# Changing a minibinder against a Rhodobacterales monooxygenase family protein

The starting design is a 70-residue minibinder that lays its third helix across an antibiotic biosynthesis monooxygenase family protein from Rhodobacterales. Every structure and effect on binding described here is computed, with none measured.

Target sequence, possibly a single domain: MTKAAEIVTFRLKPEATPDAFRAAMDTMQPFVDRHGGVISRTLSCDDTGLWTDHILWESLEAAQSLAAQFMEAPETQAARDLIDGPTVEMRHAMVHMQKG

Starting binder: MSEEEREEEQLREILEEVEEFFGGSDEAREIARRFFERYLERNGGKPLSENDLFMFKKWLRNYLLQYLSQ

Predicted complex (target, then binder):
């Protein structure tokens, strides 16, 4: 199975803070851990307030399986409430090279 | 508006987006319907919030792009 990258970009709602969002992301960790298949995850935010959630997956199938459950998992509710939904962009890509 | 009417409206909105990006694909429409119905079934028949509906549509578009290109 070829590894897959998942890249999600979004902005937060005006009332959300980075601290609240990081806490919400921590809250979903048990859901992510139970699902499995994550190799690494990097959450970043640029100077304009655009967040990027970059996940390296063991396979595209694992990434798609978690993504299909995201909206229904109660552990993701806190994060979903803070994300400005219209700003979300998501893509998957097959990994061709990984160093580090 | 009743929850049933809200659910029907959300499904219609989802299928409209699927037709916009994947027009002519019966498979895309069927997959989208199955995912939305599964969501409702697992969430006690409650419709998506407007915010979650935007995210659901973004996720679904990405899923269909990957699935149908295989």
């Amino acid at each position: 199975m070829t590894k897959a990258a998942e890249i999600v970009t979004f902005r937060l709602k005006p009332e959300a803070t980075p601290d609240a969002f990081r806490a919400a992301m921590d809250t979903m960790q048990p859901f992510v851990d139970r699902h499995g298949g994550v190799i690494s995850r990097t959450l970043s935010c640029d100077d304009t307030g655009l967040w990027t959630d970059h996940i390296l997956w063991e396979s595209l199938e694992a990434a798609q399986s978690l993504a299909a459950q995201f909206m229904e998992a109660p552990e993701t509710q806190a994060a979903r409430d803070l994300i400005d939904g219209p700003t979300v962009e998501m893509r998957h890509a097959m990994v061709h090279m990984q160093k580090g | 508006m009743s929850e049933e009417e809200r659910e029907e409206e959300q499904l219609r909105e989802i299928l409209e987006e699927v037709e916009e990006f994947f027009g002519g694909s019966d498979e895309a429409r069927e997959i989208a319907r199955r995912f939305f119905e599964r969501y409702l079934e697992r969430n006690g028949g409650k419709p998506l919030s407007e915010n979650d509906l935007f995210m659901f549509k973004k996720w679904l578009r990405n899923y269909l792009l990957q699935y149908l290109s295989q």

At one end of that helix, binder N51 hydrogen-bonds to the backbone of target R80, I83 and G85, while D52 forms a salt bridge with target R80. Binder M55 and W59 cover largely nonpolar surface, and K58, N62 and Q66 follow the target from P86 to H92. From the second helix, Y39 and R42 meet target E72.

## Round 1: F54A and Q66V

What happens when the binder takes F54A and Q66V?

Predicted affinity increases, and this variant becomes the parent sequence, the best design so far. Alanine still touches target G85 and P86, so the ring seems dispensable. Valine gives up glutamine's hydrogen bond to the target H92 backbone and rests against target L60 and Q64. That packing may help, though neither change is tested alone.

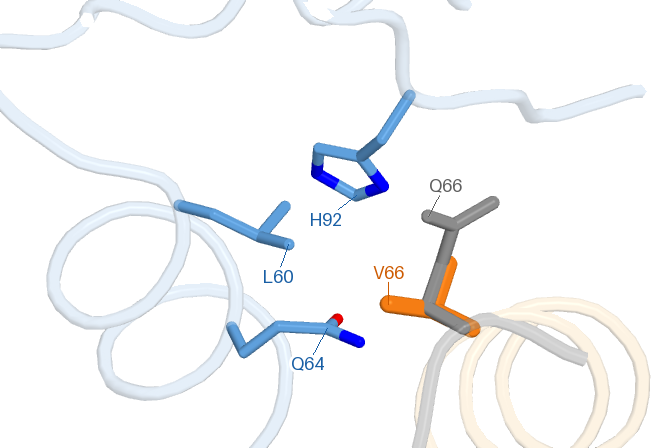
Q66V beside target L60, Q64 and H92, with the old side chain gray, the new one orange and target residues blue. The close-ups each come from a single predicted structure, whose polar contacts are dashed; the text counts only contacts that most of the models share.

## Round 2: N51H and W59F

How does the binder fare with N51H and W59F?

Predicted affinity is about the same, so the parent sequence stays. Histidine keeps the backbone hydrogen bond to target G85, loses those to R80 and I83, and touches D84 and P86. Phenylalanine leaves target A67 and A68 for F70 and V88, still meeting M90. New packing may offset the lost bonds.

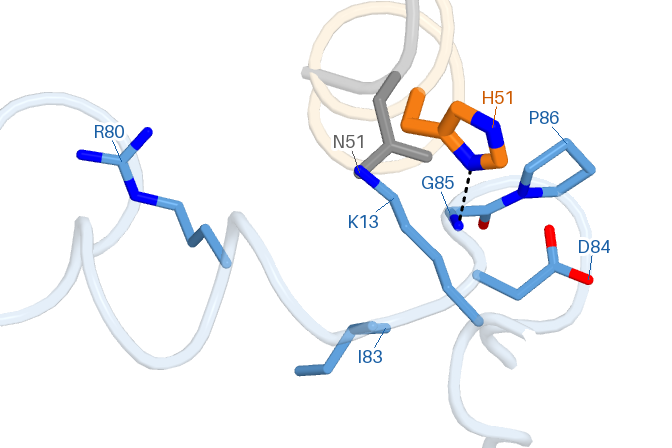
N51H among target K13, R80, I83, D84, G85 and P86.

## Round 3: R42K and Q70R

What do R42K and Q70R do?

They leave predicted affinity essentially unchanged and are not kept. Lysine lies against target E72 without arginine's salt bridge, suggesting that this ion pair matters little. At the binder's tip, glutamine only grazes target L60, and arginine finds no lasting partner.

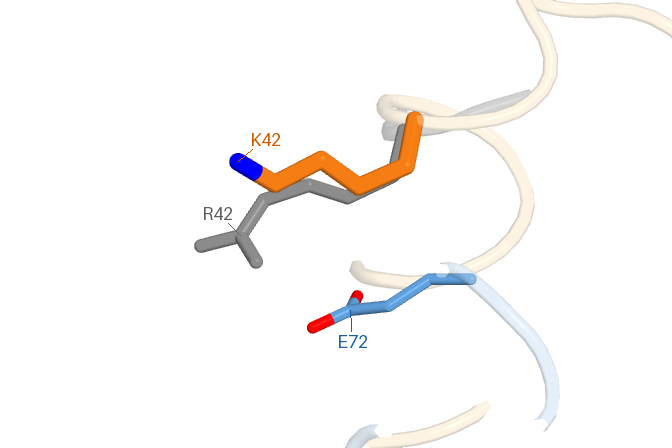
R42K next to target E72.

## Round 4: N51I and Y63Q

What follows from N51I with Y63Q?

Predicted affinity is far lower. The variant cannot be placed reliably, so its contacts are unknown. Isoleucine's side chain cannot make asparagine's hydrogen bonds to the target backbone, and glutamine removes the ring lying on target Q64. Either could be responsible.

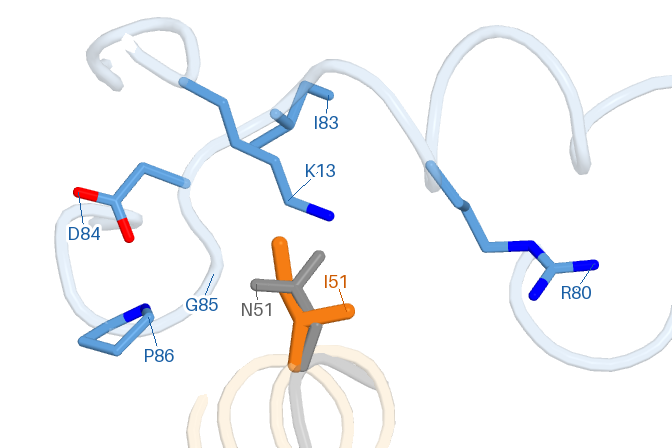
N51I laid onto the parent's pose, near target K13, R80, I83 and G85.

## Round 5: A54D and Y63D

How does the complex respond to A54D and Y63D?

The pair is predicted to destabilize it greatly. Binder D54 still meets target G85 and P86, but brings a charge with no evident partner. D63 trades packing on target Q64 for a hydrogen bond to H92. Binder F35 and W59 also lose target A68, and R38 loses its salt bridge to target E72, suggesting wider loosening.

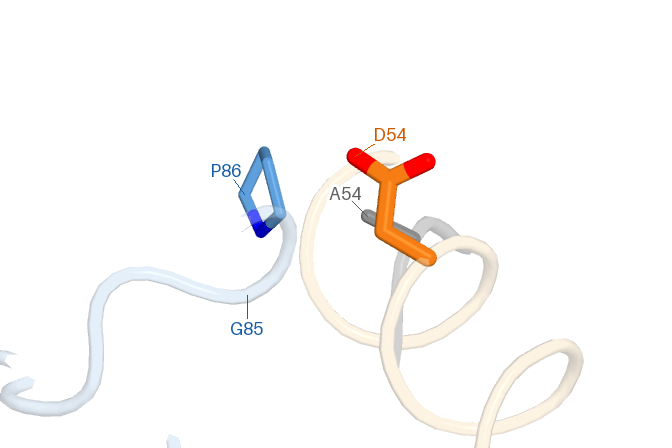
A54D beside target G85 and P86.

## Round 6: F35M and N62L

What is the effect of F35M with N62L?

Predicted affinity decreases. Methionine only brushes target A68, where phenylalanine sits firmly. Leucine lies along target M90, R91 and H92, but lacks asparagine's hydrogen bond to H92. Binder W59 also shifts from target A67 and A68 toward F70 and M71. The added nonpolar contact apparently does not repay these losses.

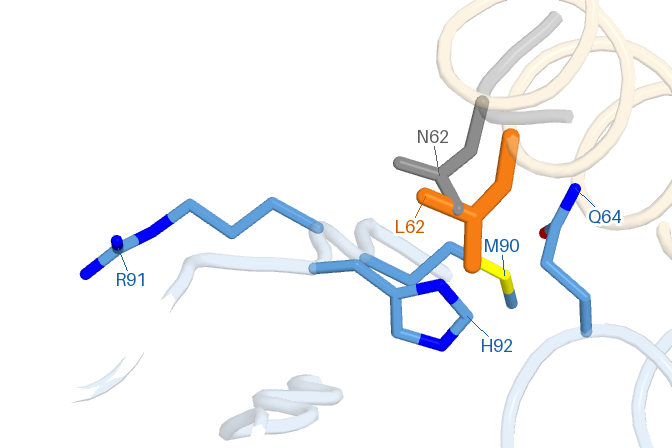
N62L with target Q64, M90, R91 and H92.

## Round 7: D52V and Y63K

Where do D52V and Y63K leave the design?

Its predicted affinity is lower. Valine cannot form aspartate's salt bridge with target R80 and scarcely reaches M71. Lysine makes only glancing contact with target Q64, and binder F35 loses target A68. Both the missing charge pair and the missing ring are plausible causes.

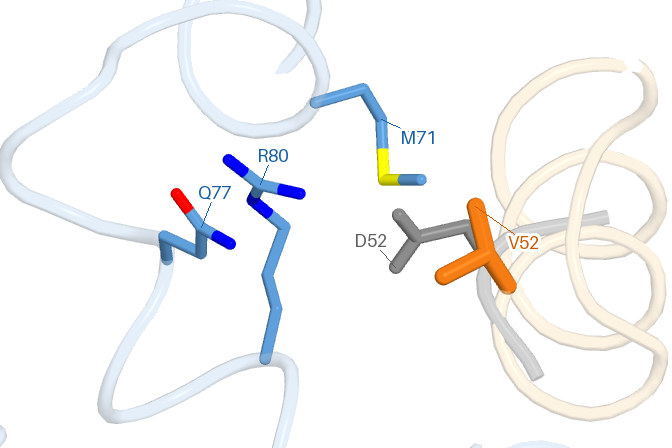
D52V near target M71, Q77 and R80.

## Round 8: R38N and Y39F

What comes of R38N and Y39F on the second helix?

Predicted affinity holds roughly steady, and the parent sequence remains. Asparagine drops the salt bridge to target E72. Phenylalanine lacks the hydrogen bond to the target A68 backbone but still covers M71 and E72. These polar links may be minor, or offset as binder F56 and W59 gain contact with target M71.

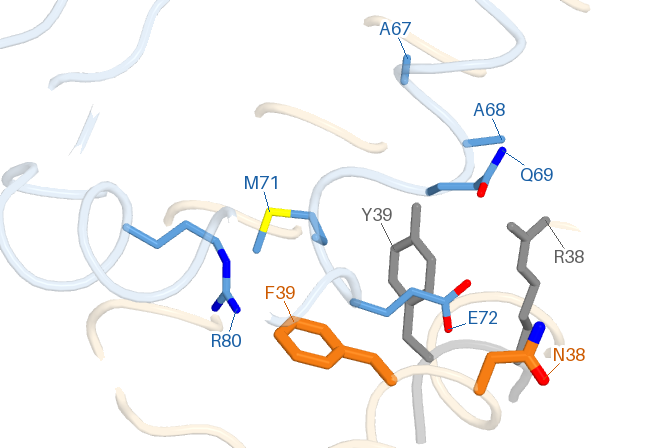
R38N and Y39F near target A68, M71 and E72.

## Round 9: N51Y and A54W

What happens with N51Y and A54W?

Predicted affinity decreases sharply, and no trustworthy arrangement emerges. In the parent sequence, these small residues sit close to the target backbone around G85 and P86. Large rings could crowd that stretch and disrupt asparagine's hydrogen bonds, although the starting design accommodates phenylalanine at 54.

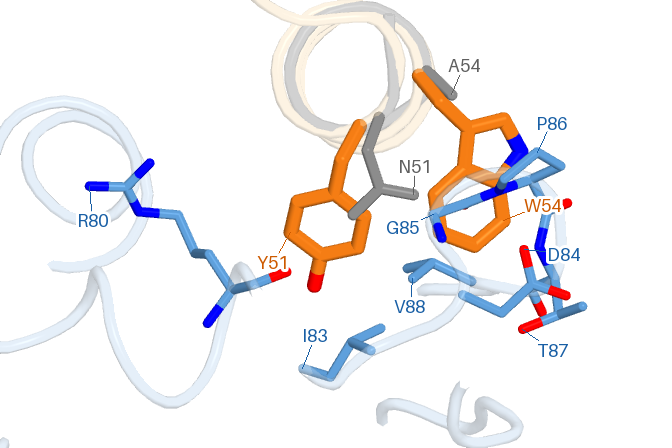
N51Y and A54W laid onto the parent's pose, along target R80 and I83 through V88.

## Round 10: F56L and Y63R

How do F56L and Y63R affect the complex?

Together they are predicted to destabilize it severely. Binder position 56 hardly touches target M71 with either side chain. Arginine abandons tyrosine's contact with target Q64 and just skims A68. The lost ring at 63 is a suspect, but these modest differences do not explain so large a drop.

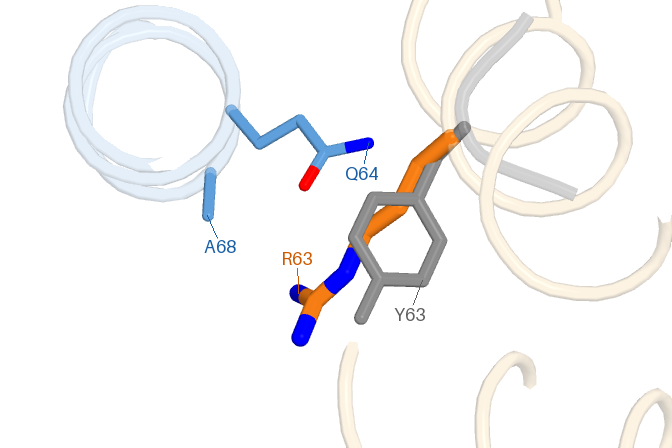
Y63R near target Q64 and A68.

## Round 11: F35W and R42A

What do F35W and R42A bring?

They are predicted to stabilize the complex, and both enter the parent sequence. Tryptophan rests on target A68 as phenylalanine does, perhaps covering it more fully. Alanine still touches target E72, again suggesting that the salt bridge from 42 is expendable. The contacts do not reveal which change helps.

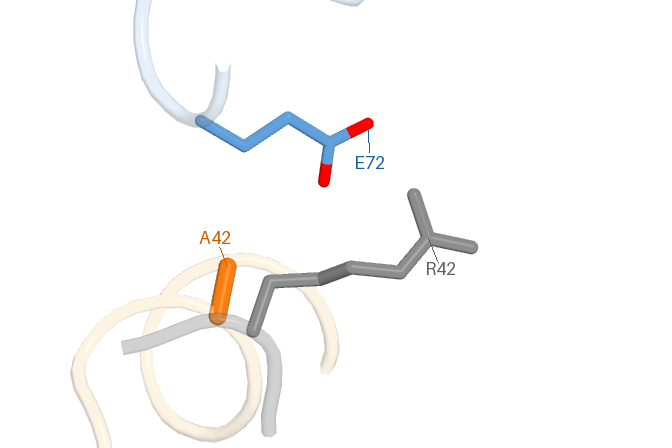
R42A beside target E72.

## Round 12: N51R and M55I

How does the design respond to N51R and M55I?

Predicted affinity is much lower, with no dependable model of the complex. Arginine replaces a short hydrogen-bonding group with a long positive one near target K13 and R80. Branched isoleucine may be unable to follow methionine's path among target M71, R80, I83, G85 and V88.

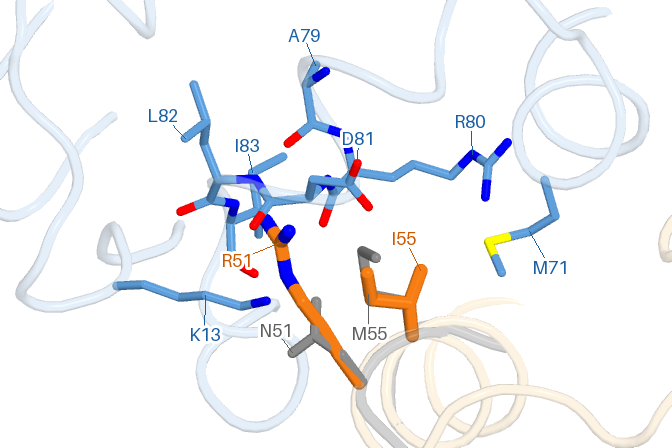
N51R and M55I laid onto the parent's pose, near target K13, M71, R80 and I83.

## Round 13: K58R and V66T

What results from K58R with V66T?

The combination is predicted to destabilize the complex. Arginine preserves lysine's hydrogen bonds to the backbone of target P86 and V88 and its salt bridge with E89, which binder R61 now also engages. Threonine, valine's polar counterpart, sits only loosely by target L60 and Q64. That makes position 66 the likelier cause, though it is not isolated.

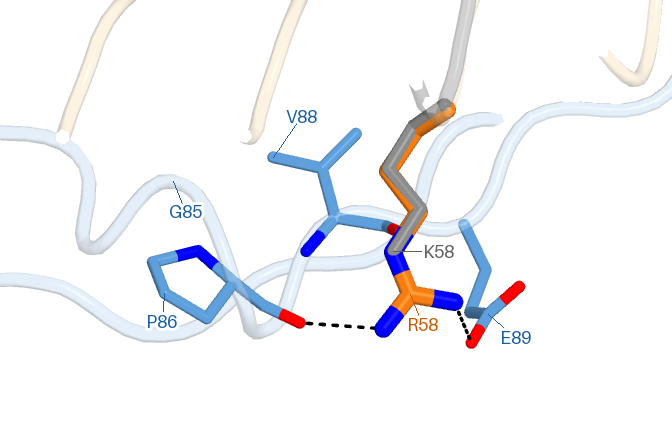
K58R with target G85, P86, V88 and E89.

## Round 14: D52E and M55L

What difference do D52E and M55L make?

Predicted affinity decreases. Glutamate retains the salt bridge to target R80 but brings its negative charge close to target D81. Leucine keeps target M71, R80 and G85 while losing I83 and V88. Repulsion and poorer filling could both contribute.

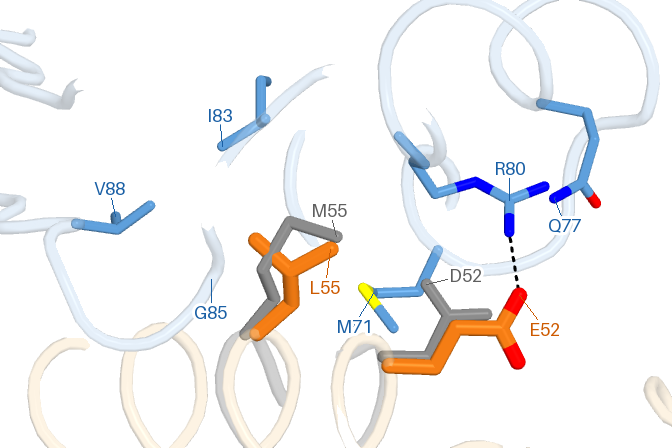
D52E and M55L among target M71, R80, I83, G85 and V88.

## Round 15: M55L and Y63E

And when M55L is paired with Y63E?

Predicted affinity is far lower. Leucine again misses target I83, though it retains V88. Glutamate lightly touches target Q64 and A67, but tyrosine's own contact is faint in this parent sequence. Binder Y39 also swaps its hydrogen bond from target A68 to R80. The contacts only partly account for the drop.

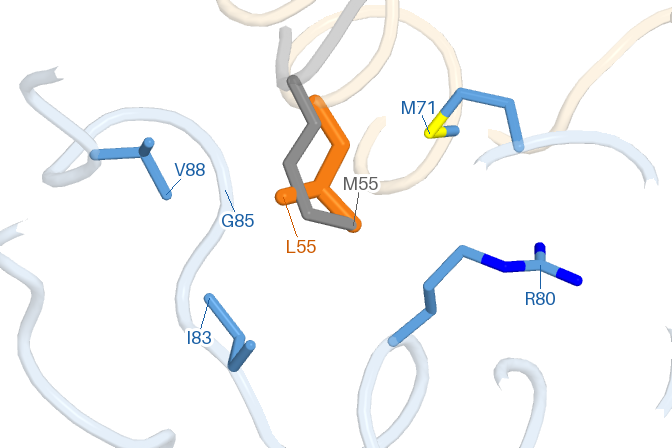
M55L with target M71, R80, I83, G85 and V88.

## Round 16: N51T and V66T

What is the outcome of N51T with V66T?

They are predicted to destabilize the complex greatly. Binder T51 hydrogen-bonds to target K13 instead of the R80, I83 and G85 backbone, and T66 again loosens contact with target Q64. The drop exceeds that of round 13, which shares V66T, suggesting that asparagine's backbone bonds matter.

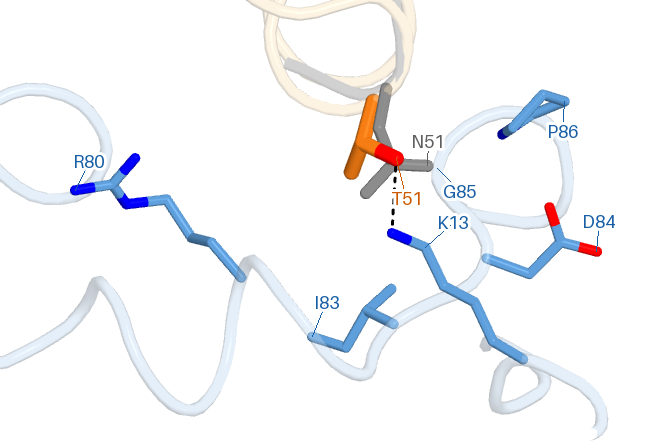
N51T near target K13, R80, I83 and G85.

## Round 17: W59V and L65R

How does the binder do with W59V and L65R?

Predicted affinity is higher, and both changes join the parent sequence. Valine gives up tryptophan's hydrogen bond to target A67 and contact with A68, instead nestling against A67 and M90. Where leucine has no stable contact, arginine hydrogen-bonds to the target H92 backbone, despite the like charge of target R91 nearby. Binder F56 settles onto target M71, and R38 takes over Y39's bond to the target A68 backbone. Either change could drive the gain.

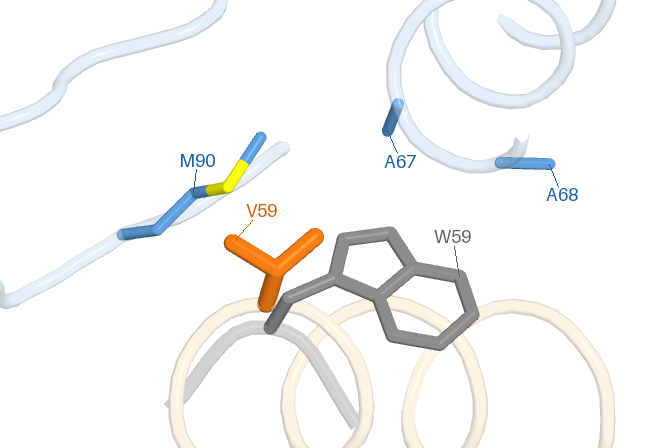
W59V beside target A67, A68 and M90.

## Round 18: D52L and M55N

What follows from D52L and M55N?

Predicted affinity decreases steeply, and the binder's position becomes uncertain. Leucine removes the charge that pairs with target R80, while asparagine puts a short polar group where methionine meets target M71 and I83. Both plausibly mismatch their surroundings.

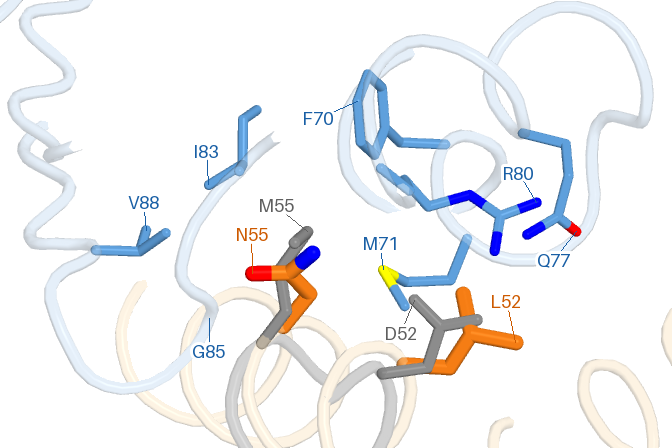
D52L and M55N laid onto the parent's pose, near target M71, R80, I83 and V88.

## The resulting design

The best design comes from round 17 and carries F35W, R42A, F54A, W59V, L65R and Q66V. Its interface is confidently modelled, and its predicted affinity is far higher than the starting design's.

Final binder: MSEEEREEEQLREILEEVEEFFGGSDEAREIARRWFERYLEANGGKPLSENDLAMFKKVLRNYLRVYLSQ

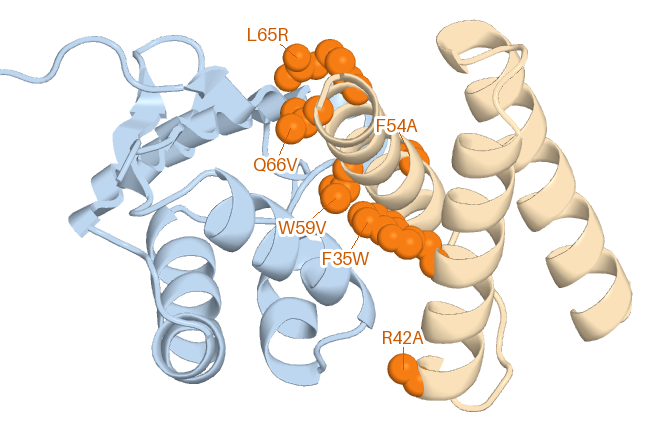
The whole final complex, with the target pale blue, the binder pale orange and side chains that differ from the start as orange spheres.

## What this target wants from a binder

Because every change comes paired, preferences at single positions are inferences. The predictions favor asparagine at binder 51 to bond with the target backbone at R80, I83 and G85, aspartate at 52 to pair with target R80, and flexible, nonpolar methionine at 55 to reach target M71 and I83. Histidine is the only replacement at 51 seen without a predicted loss.

Further along the binder, they favor K58, N62 and R65 for hydrogen bonds to the target's stretch from P86 to H92. Small nonpolar residues suit 54, 59 and 66, and aromatic rings suit 35, 39 and 63. The salt bridges from 38 and 42 to target E72 appear optional.

The predictions argue against isoleucine, tyrosine, arginine or threonine at 51, against aspartate or tryptophan at 54, and against threonine at 66. Every variant that replaces D52, M55 or Y63 also has lower predicted affinity, even though the contacts of Y63 look modest.